Student: The target is the alginate biosynthesis protein AlgF from Verrucomicrobiales. Its site is a stretch of strands and adjoining loops, mixing hydrophobic and polar side chains.

The target sequence is: MRILSFCLLLLFPTFIMAQEGRKVTCRVVALDPATPPPALLASSGDGAEIKVAVPTGTLSEEMSLYSKTDVFTFLNATDRKPAATATLPAGIKAAILLFVAGPKTQAAQSWRVFVIEDSAKNFPDGGAFVANFHNKNIRFVIGEHKIMLKPAGSTGVARPTDRDEFNMAAVTFQFQQDETWRDASESTLRFLPGTRYLMIAFVDPASGRPRIVTFQDINTKAPAAS

The starting minibinder is: GYEELLAFFEENRDKIPDEQTAYTIKFLILKGGGAEEELAELRKEIAKLPNGFLFLQFLEFLAEDPEAANEYLSAAFEYLQSQ

This is the structural model for those sequences.
């Protein structure tokens, strides 16, 4: 009787270990508006569950997601079946989760989640983050920055200094085709503190042609005092 | 099989100047060949690289598109054979 009571008290430390999970500040976005994820469910900690709406064209507001491991699970909110998982590297405190339609099976549609570290080092304030999801080389100019990315390549781009009086800088993208370079896009964007651009090169499944999608990110963090 | 492709890749590895390209070729060979044990070790290697986790996520995505994966490999082996 007394020995069993001591065993119950000694189990108290094991309860503390069950709270070693992680919370990560996340923002979510879908790459292709033609195949958006459904409303999802995810853990926010302490047994709490939140609804996750994955927008197209913009990044979501910040949310706090929880997992006991590095694997974060998203359920379809309607039927509670698994819809996506995201594996977040250890030590990431904030992430942008990019949802891309996976292979369609007879049983269900799933989404692949790309994890982009949301840190000043990886995604600079006033600048951009560029990822090449195409299977060909890309090259781009953002102000004074002239960069080539191989397939699967990604890079942060500092706020360009080569700006006009309206803080506009040239933005051009090209895809490599048969040892030559083809224009993909040409624009002028405003680069201000407190704004950022997520830029993804991919193959549009509707046209079969490569394109660049740009997600402008503003007001996600309080503007820095100028 | 994939073992012949892998042997050819390893024999010509020194002609591939960047590590990212070499990892991409090897990943696609092993994935296409169903070499799950070797692939598991390769995933651990890639995950240790700078931005290696995002790179690995892309490789898994690329491998799910057989046409894109085969196009990449064909171009890579044509280059290596021309050297």
């Amino acid at each position: 009787m007394r020995i069993l009571s001591f065993c119950l008290l000694l189990l108290f430390p094991t309860f503390i270990m069950a709270q070693e999970g992680r919370k990560v500040t996340c923002r979510v976005v879908a790459l292709d508006p033609a195949t958006p994820p459904p409303a999802l469910l995810a853990s926010s900690g302490d047994g709490a569950e939140i609804k996750v709406a994955v927008p197209t064209g913009t990044l979501s507001e910040e949310m706090s997601l929880y997992s006991k491991t590095d694997v974060f699970t998203f359920l379809n909110a309607t039927d509670r079946k698994p819809a996506a998982t995201a594996t977040l590297p250890a030590g990431i405190k904030a992430a942008i989760l990019l949802f891309v339609a996976g292979p369609k099976t007879q049983a269900a549609q799933s989404w692949r989640v790309f994890v982009i570290e949301d840190s000043a080092k990886n995604f600079p304030d006033g600048g951009a983050f560029v990822a090449n999801f195409h299977n060909k080389n890309i090259r781009f100019v953002i102000g004074e920055h002239k960069i080539m990315l191989k397939p699967a390549g990604s890079t942060g781009v500092a706020r360009p200094t080569d700006r006009d009086e309206f803080n506009m800088a040239a933005v051009t993208f090209q895809f490599q085709q048969d040892e030559t370079w083809r224009d993909a896009s040409e624009s002028t964007l405003r680069f201000l503190p407190g704004t950022r651009y997520l830029m993804i090169a991919f193959v549009d499944p509707a046209s079969g042609r490569p394109r660049i999608v740009t997600f402008q990110d503003i007001n996600t963090k309080a503007p820095a005092a100028s | 099989g994939y073992e012949e492709l892998l042997a050819f890749f390893e024999e010509n590895r020194d002609k591939i100047p960047d590590e990212q390209t070499a990892y991409t070729i090897k990943f696609l060979i092993l994935k296409g060949g169903g070499a799950e044990e070797e692939l598991a070790e390769l995933r651990k290697e890639i995950a240790k690289l700078p931005n290696g986790f995002l790179f690995l996520q892309f490789l898994e995505f690329l491998a799910e598109d057989p046409e894109a994966a085969n196009e990449y490999l064909s171009a890579a082996f044509e280059y290596l054979q021309s050297q």

How do they meet?

Tutor: Binder helix 4 lies across the target's Phe114, Val115 and Phe133, while helix 5 reaches the target loop holding Asn135 and Lys136. All structures and binding effects here are computed, with no experimental measurements behind them.

Student: What happens with the binder mutations F61Y and A75D?

Tutor: The modelled interaction gets stronger, and this candidate becomes the baseline. In helix 4, Tyr61 keeps phenylalanine's contacts with target Val100, Arg112 and Phe114. In helix 5, Asp75 forms a salt bridge to target Lys136, where alanine had no lasting contact. That charge pairing plausibly helps, though either mutation could contribute.

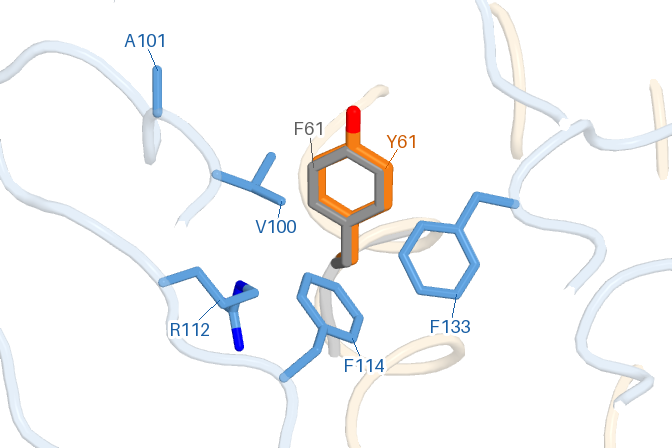
F61Y beside target Val100, Arg112 and Phe114, with the old side chain gray, the new one orange and target residues blue. Here and below, any dashes link polar atoms that lie close in one sampled model; the text follows the consensus of the predictions, so the two can differ.

Student: What about F53H and F55A in helix 4?

Tutor: The modelled interaction gets much stronger, so both join the baseline. His53 still rests against target Pro89, while Ala55 gives up most contact with target Ala152. Binder Asn51, Gln57 and Leu59 gain contacts with target Phe129, Thr87 and Ala152 respectively, and Gln57 loses its hydrogen bond to target Val113. Less bulk may let the helix settle better.

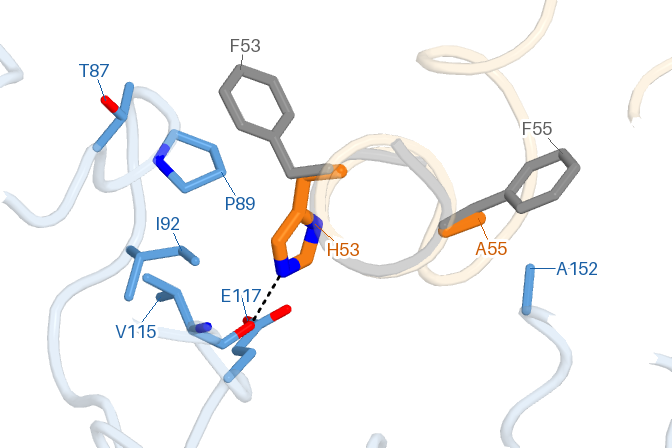
F53H and F55A near target Thr87, Pro89 and Ala152.

Student: How do D14E and Q20F fare?

Tutor: Predicted binding is about the same, and the baseline stays. Binder position 14 makes no steady contact either way. In helix 2, Phe20 trades glutamine's hydrogen bond to the target's Pro151 backbone for packing against Ala152 and Gly153, perhaps an even exchange.

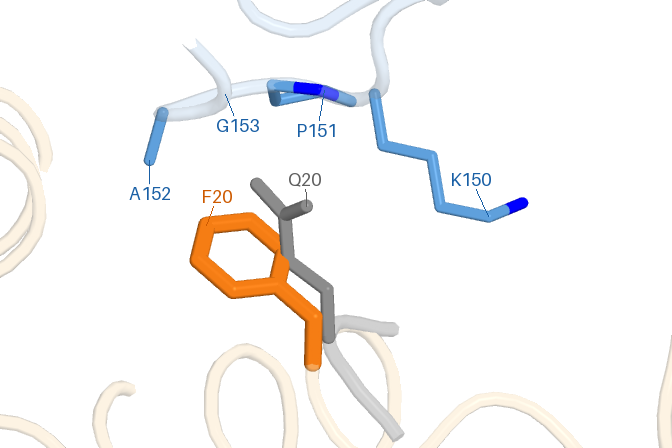
Q20F beside target Pro151, Ala152 and Gly153.

Student: And A68S with L80I, in helix 5?

Tutor: The modelled interaction is essentially unchanged, so neither is kept. Binder residue 68 bonds to target Asn135 through its own backbone, which serine can do as well as alanine. Residue 80 remains off the interface.

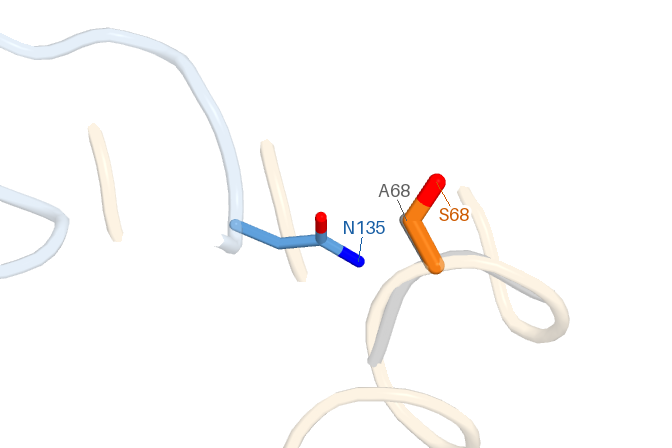
A68S next to target Asn135.

Student: Suppose Q20F comes with E78A.

Tutor: The modelled interaction holds level, and the baseline stands. Phe20 again replaces the bond to target Pro151 with packing, here against Lys150, Ala152 and Gly153. Neither side chain at binder position 78 engages the target.

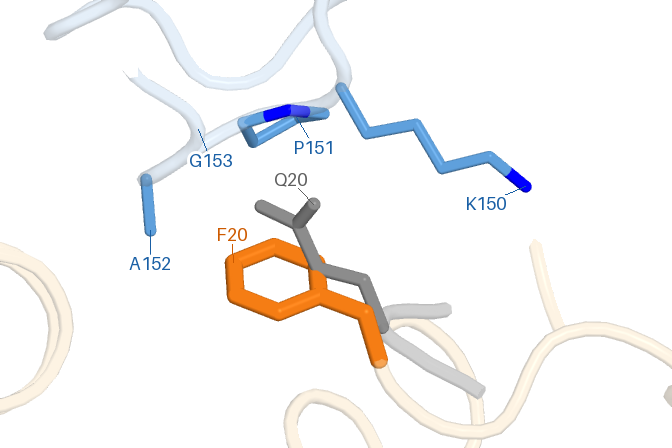
Q20F with target Lys150 through Gly153.

Student: What do L59I and L62R do in helix 4?

Tutor: They make the modelled interaction much weaker and are dropped. Arg62 hydrogen-bonds to target Asn135, which leucine only grazed, but Ile59 loses target Ala152. Binder Asn51 also leaves target Asn122 and Phe129 for Ser154. The new hydrogen bonds apparently cannot repay what is lost.

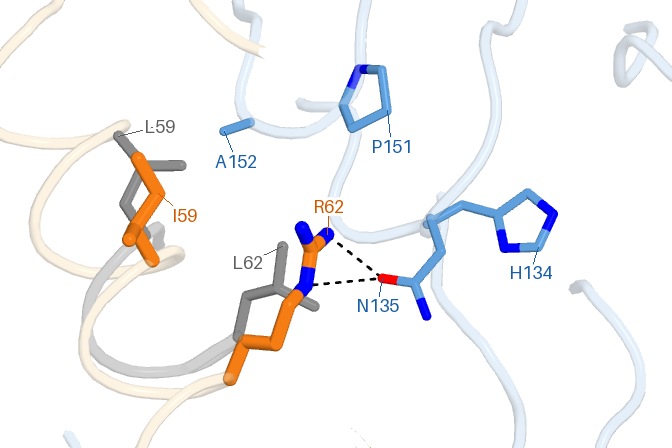
L59I and L62R near target Asn135 and Ala152.

Student: How about L62E with E71A?

Tutor: The modelled interaction gets far weaker than the baseline's. Glu62 finds no stable partner, and Ala71, in helix 5, loses glutamate's hydrogen bond to target Asn135 and salt bridge to Lys136. Binder Ala68 and Asp18 lose polar contacts too. Releasing the target loop is a likely cause, though neither mutation is isolated.

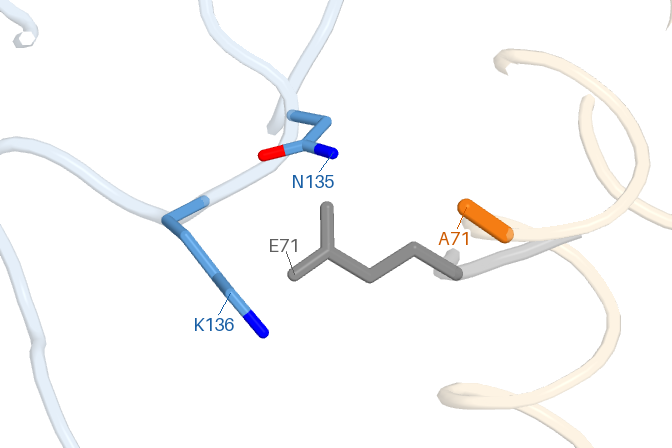
E71A beside target Asn135 and Lys136.

Student: What comes of Q20M and H53Y?

Tutor: There is little change in predicted binding, and neither carries forward. Met20 loses the backbone bond to target Pro151 and merely brushes that region. Tyr53 sits against target Pro89 as histidine does, suggesting that either ring fits.

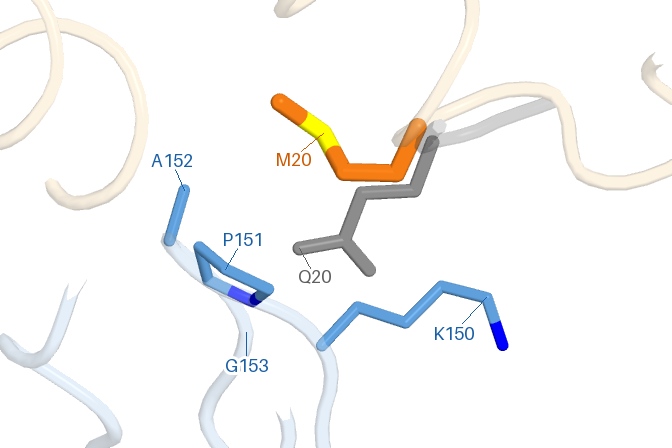
Q20M near target Pro151 and Ala152.

Student: And the candidate with E71Y and D75N?

Tutor: Its modelled interaction is much weaker, so it is set aside. Tyr71 touches and hydrogen-bonds to target Lys136, but Asn75 disengages and both salt bridges vanish. Neutral groups seem poor substitutes for carboxylates beside this positive lysine.

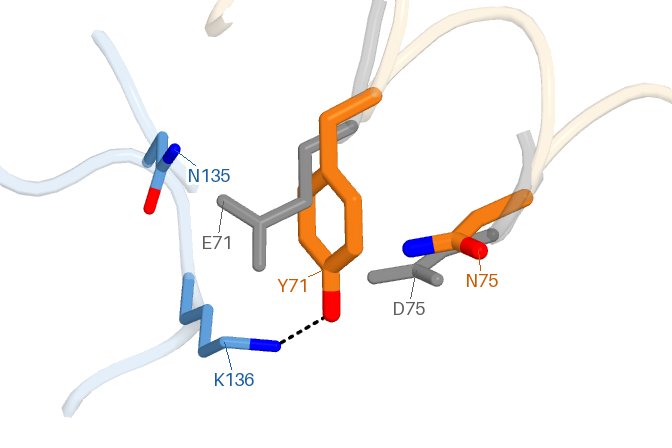
E71Y and D75N with target Asn135 and Lys136.

Student: What follows from F58P and L59M?

Tutor: The modelled interaction weakens sharply, and no reliable bound arrangement emerges. In the baseline, which stays, Phe58 nestles among target Phe114, Phe133, Pro151 and Ala152, and Leu59 also meets Ala152. Proline removes that ring and lacks the backbone hydrogen a helix needs, so it may distort helix 4.

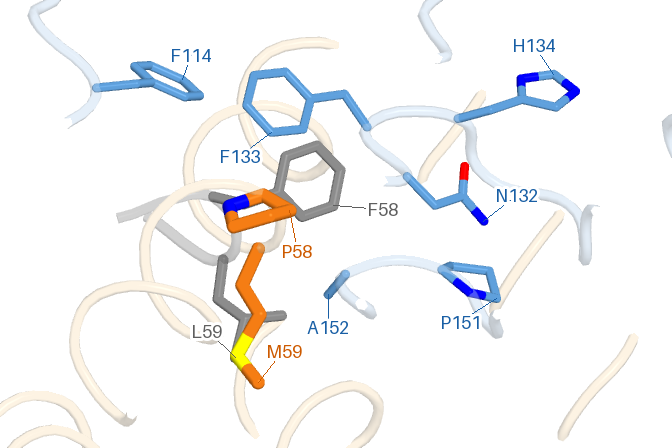
F58P and L59M amid target Phe114, Phe133, Pro151 and Ala152.

Student: How does helix 4 take Q57Y and E64D?

Tutor: The modelled interaction becomes much weaker, and both are discarded. Gln57 hydrogen-bonds to the target backbone at Thr87 and Val115; tyrosine retains the packing but loses the Val115 bond. The shorter Asp64 keeps the salt bridge to target Arg112 but no longer reaches Pro103. Either loss could matter.

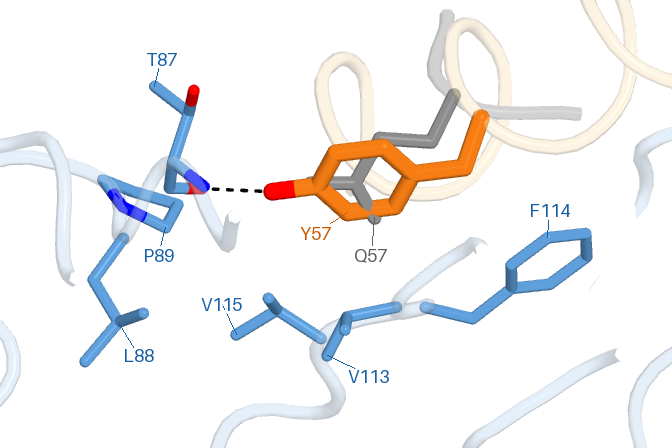
Q57Y beside target Thr87, Phe114 and Val115.

Student: What about Q57W with Y72F?

Tutor: Against the baseline, the modelled interaction is far weaker. Trp57 spreads over more of the target and bonds to Val113, but loses both of glutamine's bonds. Phe72 scarcely reaches target Pro151, where tyrosine packed. The binder shifts, and its Asn51 and Leu54 leave target Phe129, possibly to accommodate the bulky tryptophan.

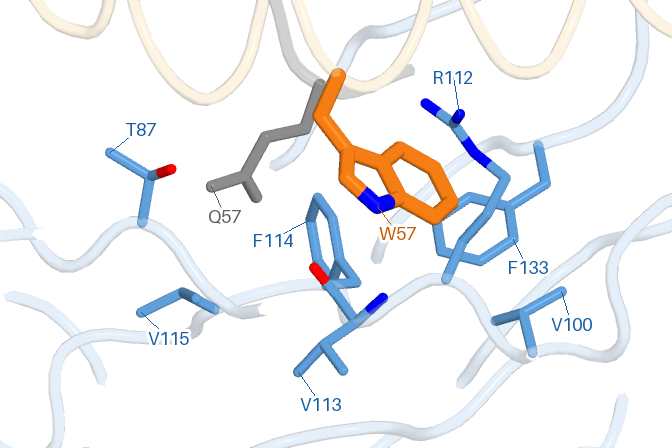
Q57W among target Val100, Arg112, Val113, Phe114 and Phe133.

Student: And Q57E with A68W?

Tutor: The modelled interaction gets weaker, so the baseline remains. Glu57 loses the bonds to target Thr87 and Val115, perhaps because glutamate has glutamine's shape but cannot donate a hydrogen bond. Trp68 adds packing against target Asn135, while binder Glu71 loses its bond to that residue.

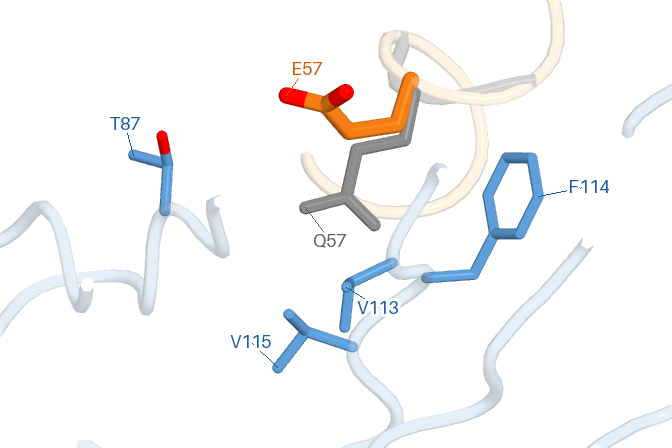
Q57E near target Thr87, Phe114 and Val115.

Student: Where do A55P and Q57L lead?

Tutor: To a much weaker modelled interaction, with no trustworthy placement of the binder, so neither is kept. Ala55 has little target contact to lose, but proline may disrupt its helix, and leucine's side chain cannot make Gln57's hydrogen bonds.

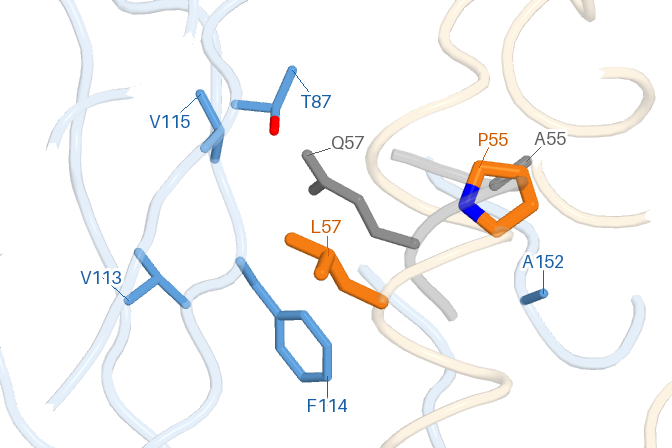
A55P and Q57L with target Thr87, Val115 and Ala152.

Student: What is the effect of Y72S and D75W?

Tutor: The modelled interaction weakens greatly, and the candidate is dropped. Ser72 exchanges packing on target Pro151 for a hydrogen bond to Asn135. Trp75 lies against target Lys136 without pairing with its charge. Binder Gln20 and Phe58 also lose target Pro151, suggesting a wider loosening.

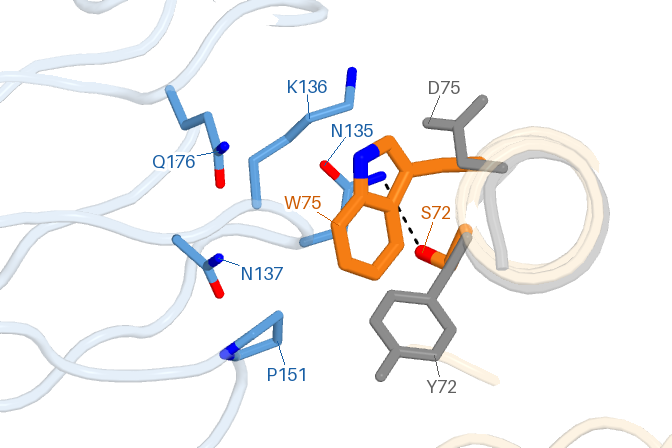
Y72S and D75W near target Asn135, Lys136 and Pro151.

Student: What if A55F and Y61F restore two starting residues?

Tutor: The modelled interaction gets much weaker, so Ala55 and Tyr61 stay. Phe55 regains target Ala152, and Phe61 touches the same residues as tyrosine. However, binder Asn51 loses target Phe129, and binder Gln57 switches a bond from target Thr87 to Val113. This reverses changes seen with F53H and F55A, hinting that bulk at 55 interferes, although Tyr61's hydroxyl may also count.

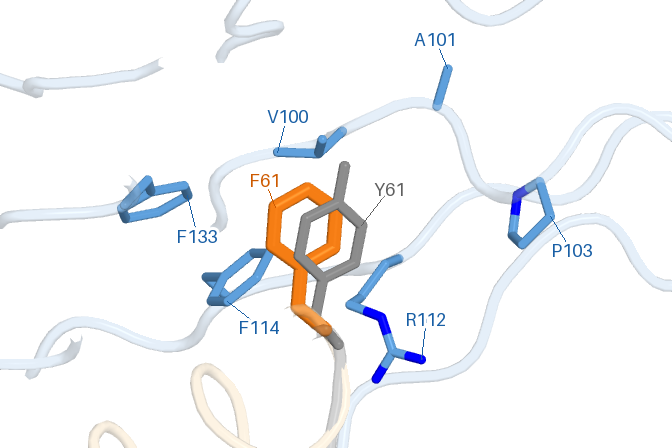
Y61F beside target Val100, Arg112 and Phe114.

Student: How do N51V and H53A compare?

Tutor: They leave the modelled interaction far weaker than the baseline's. In a binder loop, Val51 loses asparagine's hydrogen bond to target Asn122 and its contact with Phe129. Ala53 still meets target Pro89, so the contacts point toward position 51, without excluding a cost from the missing ring.

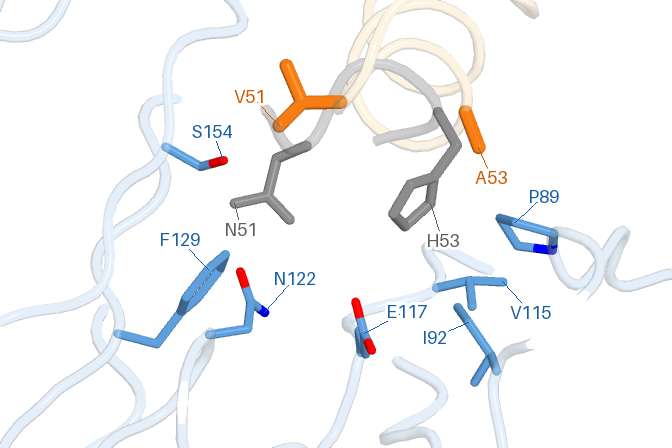
N51V and H53A near target Pro89, Asn122 and Phe129.

Student: And E71L with D75N?

Tutor: A much weaker modelled interaction results, and neither is adopted. Leu71 only skims target Asn135, Asn75 hardly meets target Lys136, and binder Ala68 loses its backbone bond. Both salt bridges are gone, again suggesting that this loop favors negative charge.

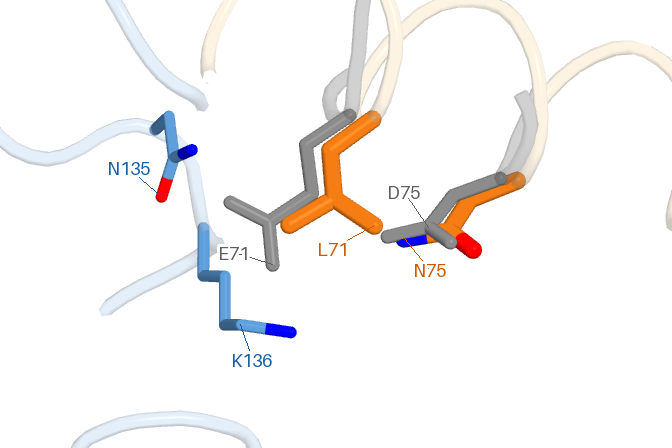
E71L and D75N beside target Asn135 and Lys136.

Student: Which candidate is best overall?

Tutor: The one carrying F53H, F55A, F61Y and A75D. Its modelled interaction is much stronger than the starting design's, and its interface is predicted with confidence.

Its sequence is: GYEELLAFFEENRDKIPDEQTAYTIKFLILKGGGAEEELAELRKEIAKLPNGHLALQFLEYLAEDPEAANEYLSDAFEYLQSQ

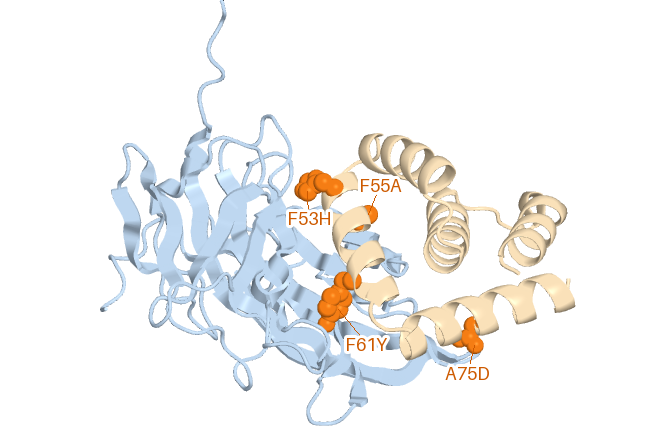
The whole final complex, with the target pale blue, the binder pale orange and side chains that differ from the start as orange spheres.

Student: So what does this target want from a binder?

Tutor: The predictions favor a hydrophobic face on helix 4, with Leu54, Phe58 and Tyr61 around target Phe114, Leu59 against target Ala152, and a small residue at 55. They favor amides at binder positions 57 and 51, bonding to the target's strand backbone and Asn122 respectively. Around that core, acidic Glu71 and Asp75 pair with target Lys136, Glu64 pairs with target Arg112, and Tyr72 covers target Pro151.

Binder positions 14, 20, 78 and 80 appear tolerant. Since the mutations come in pairs, individual roles remain inferences, but the predictions argue against proline within helix 4, replacing Gln57, or neutralizing the acids facing target Lys136, even when the replacement makes new contacts.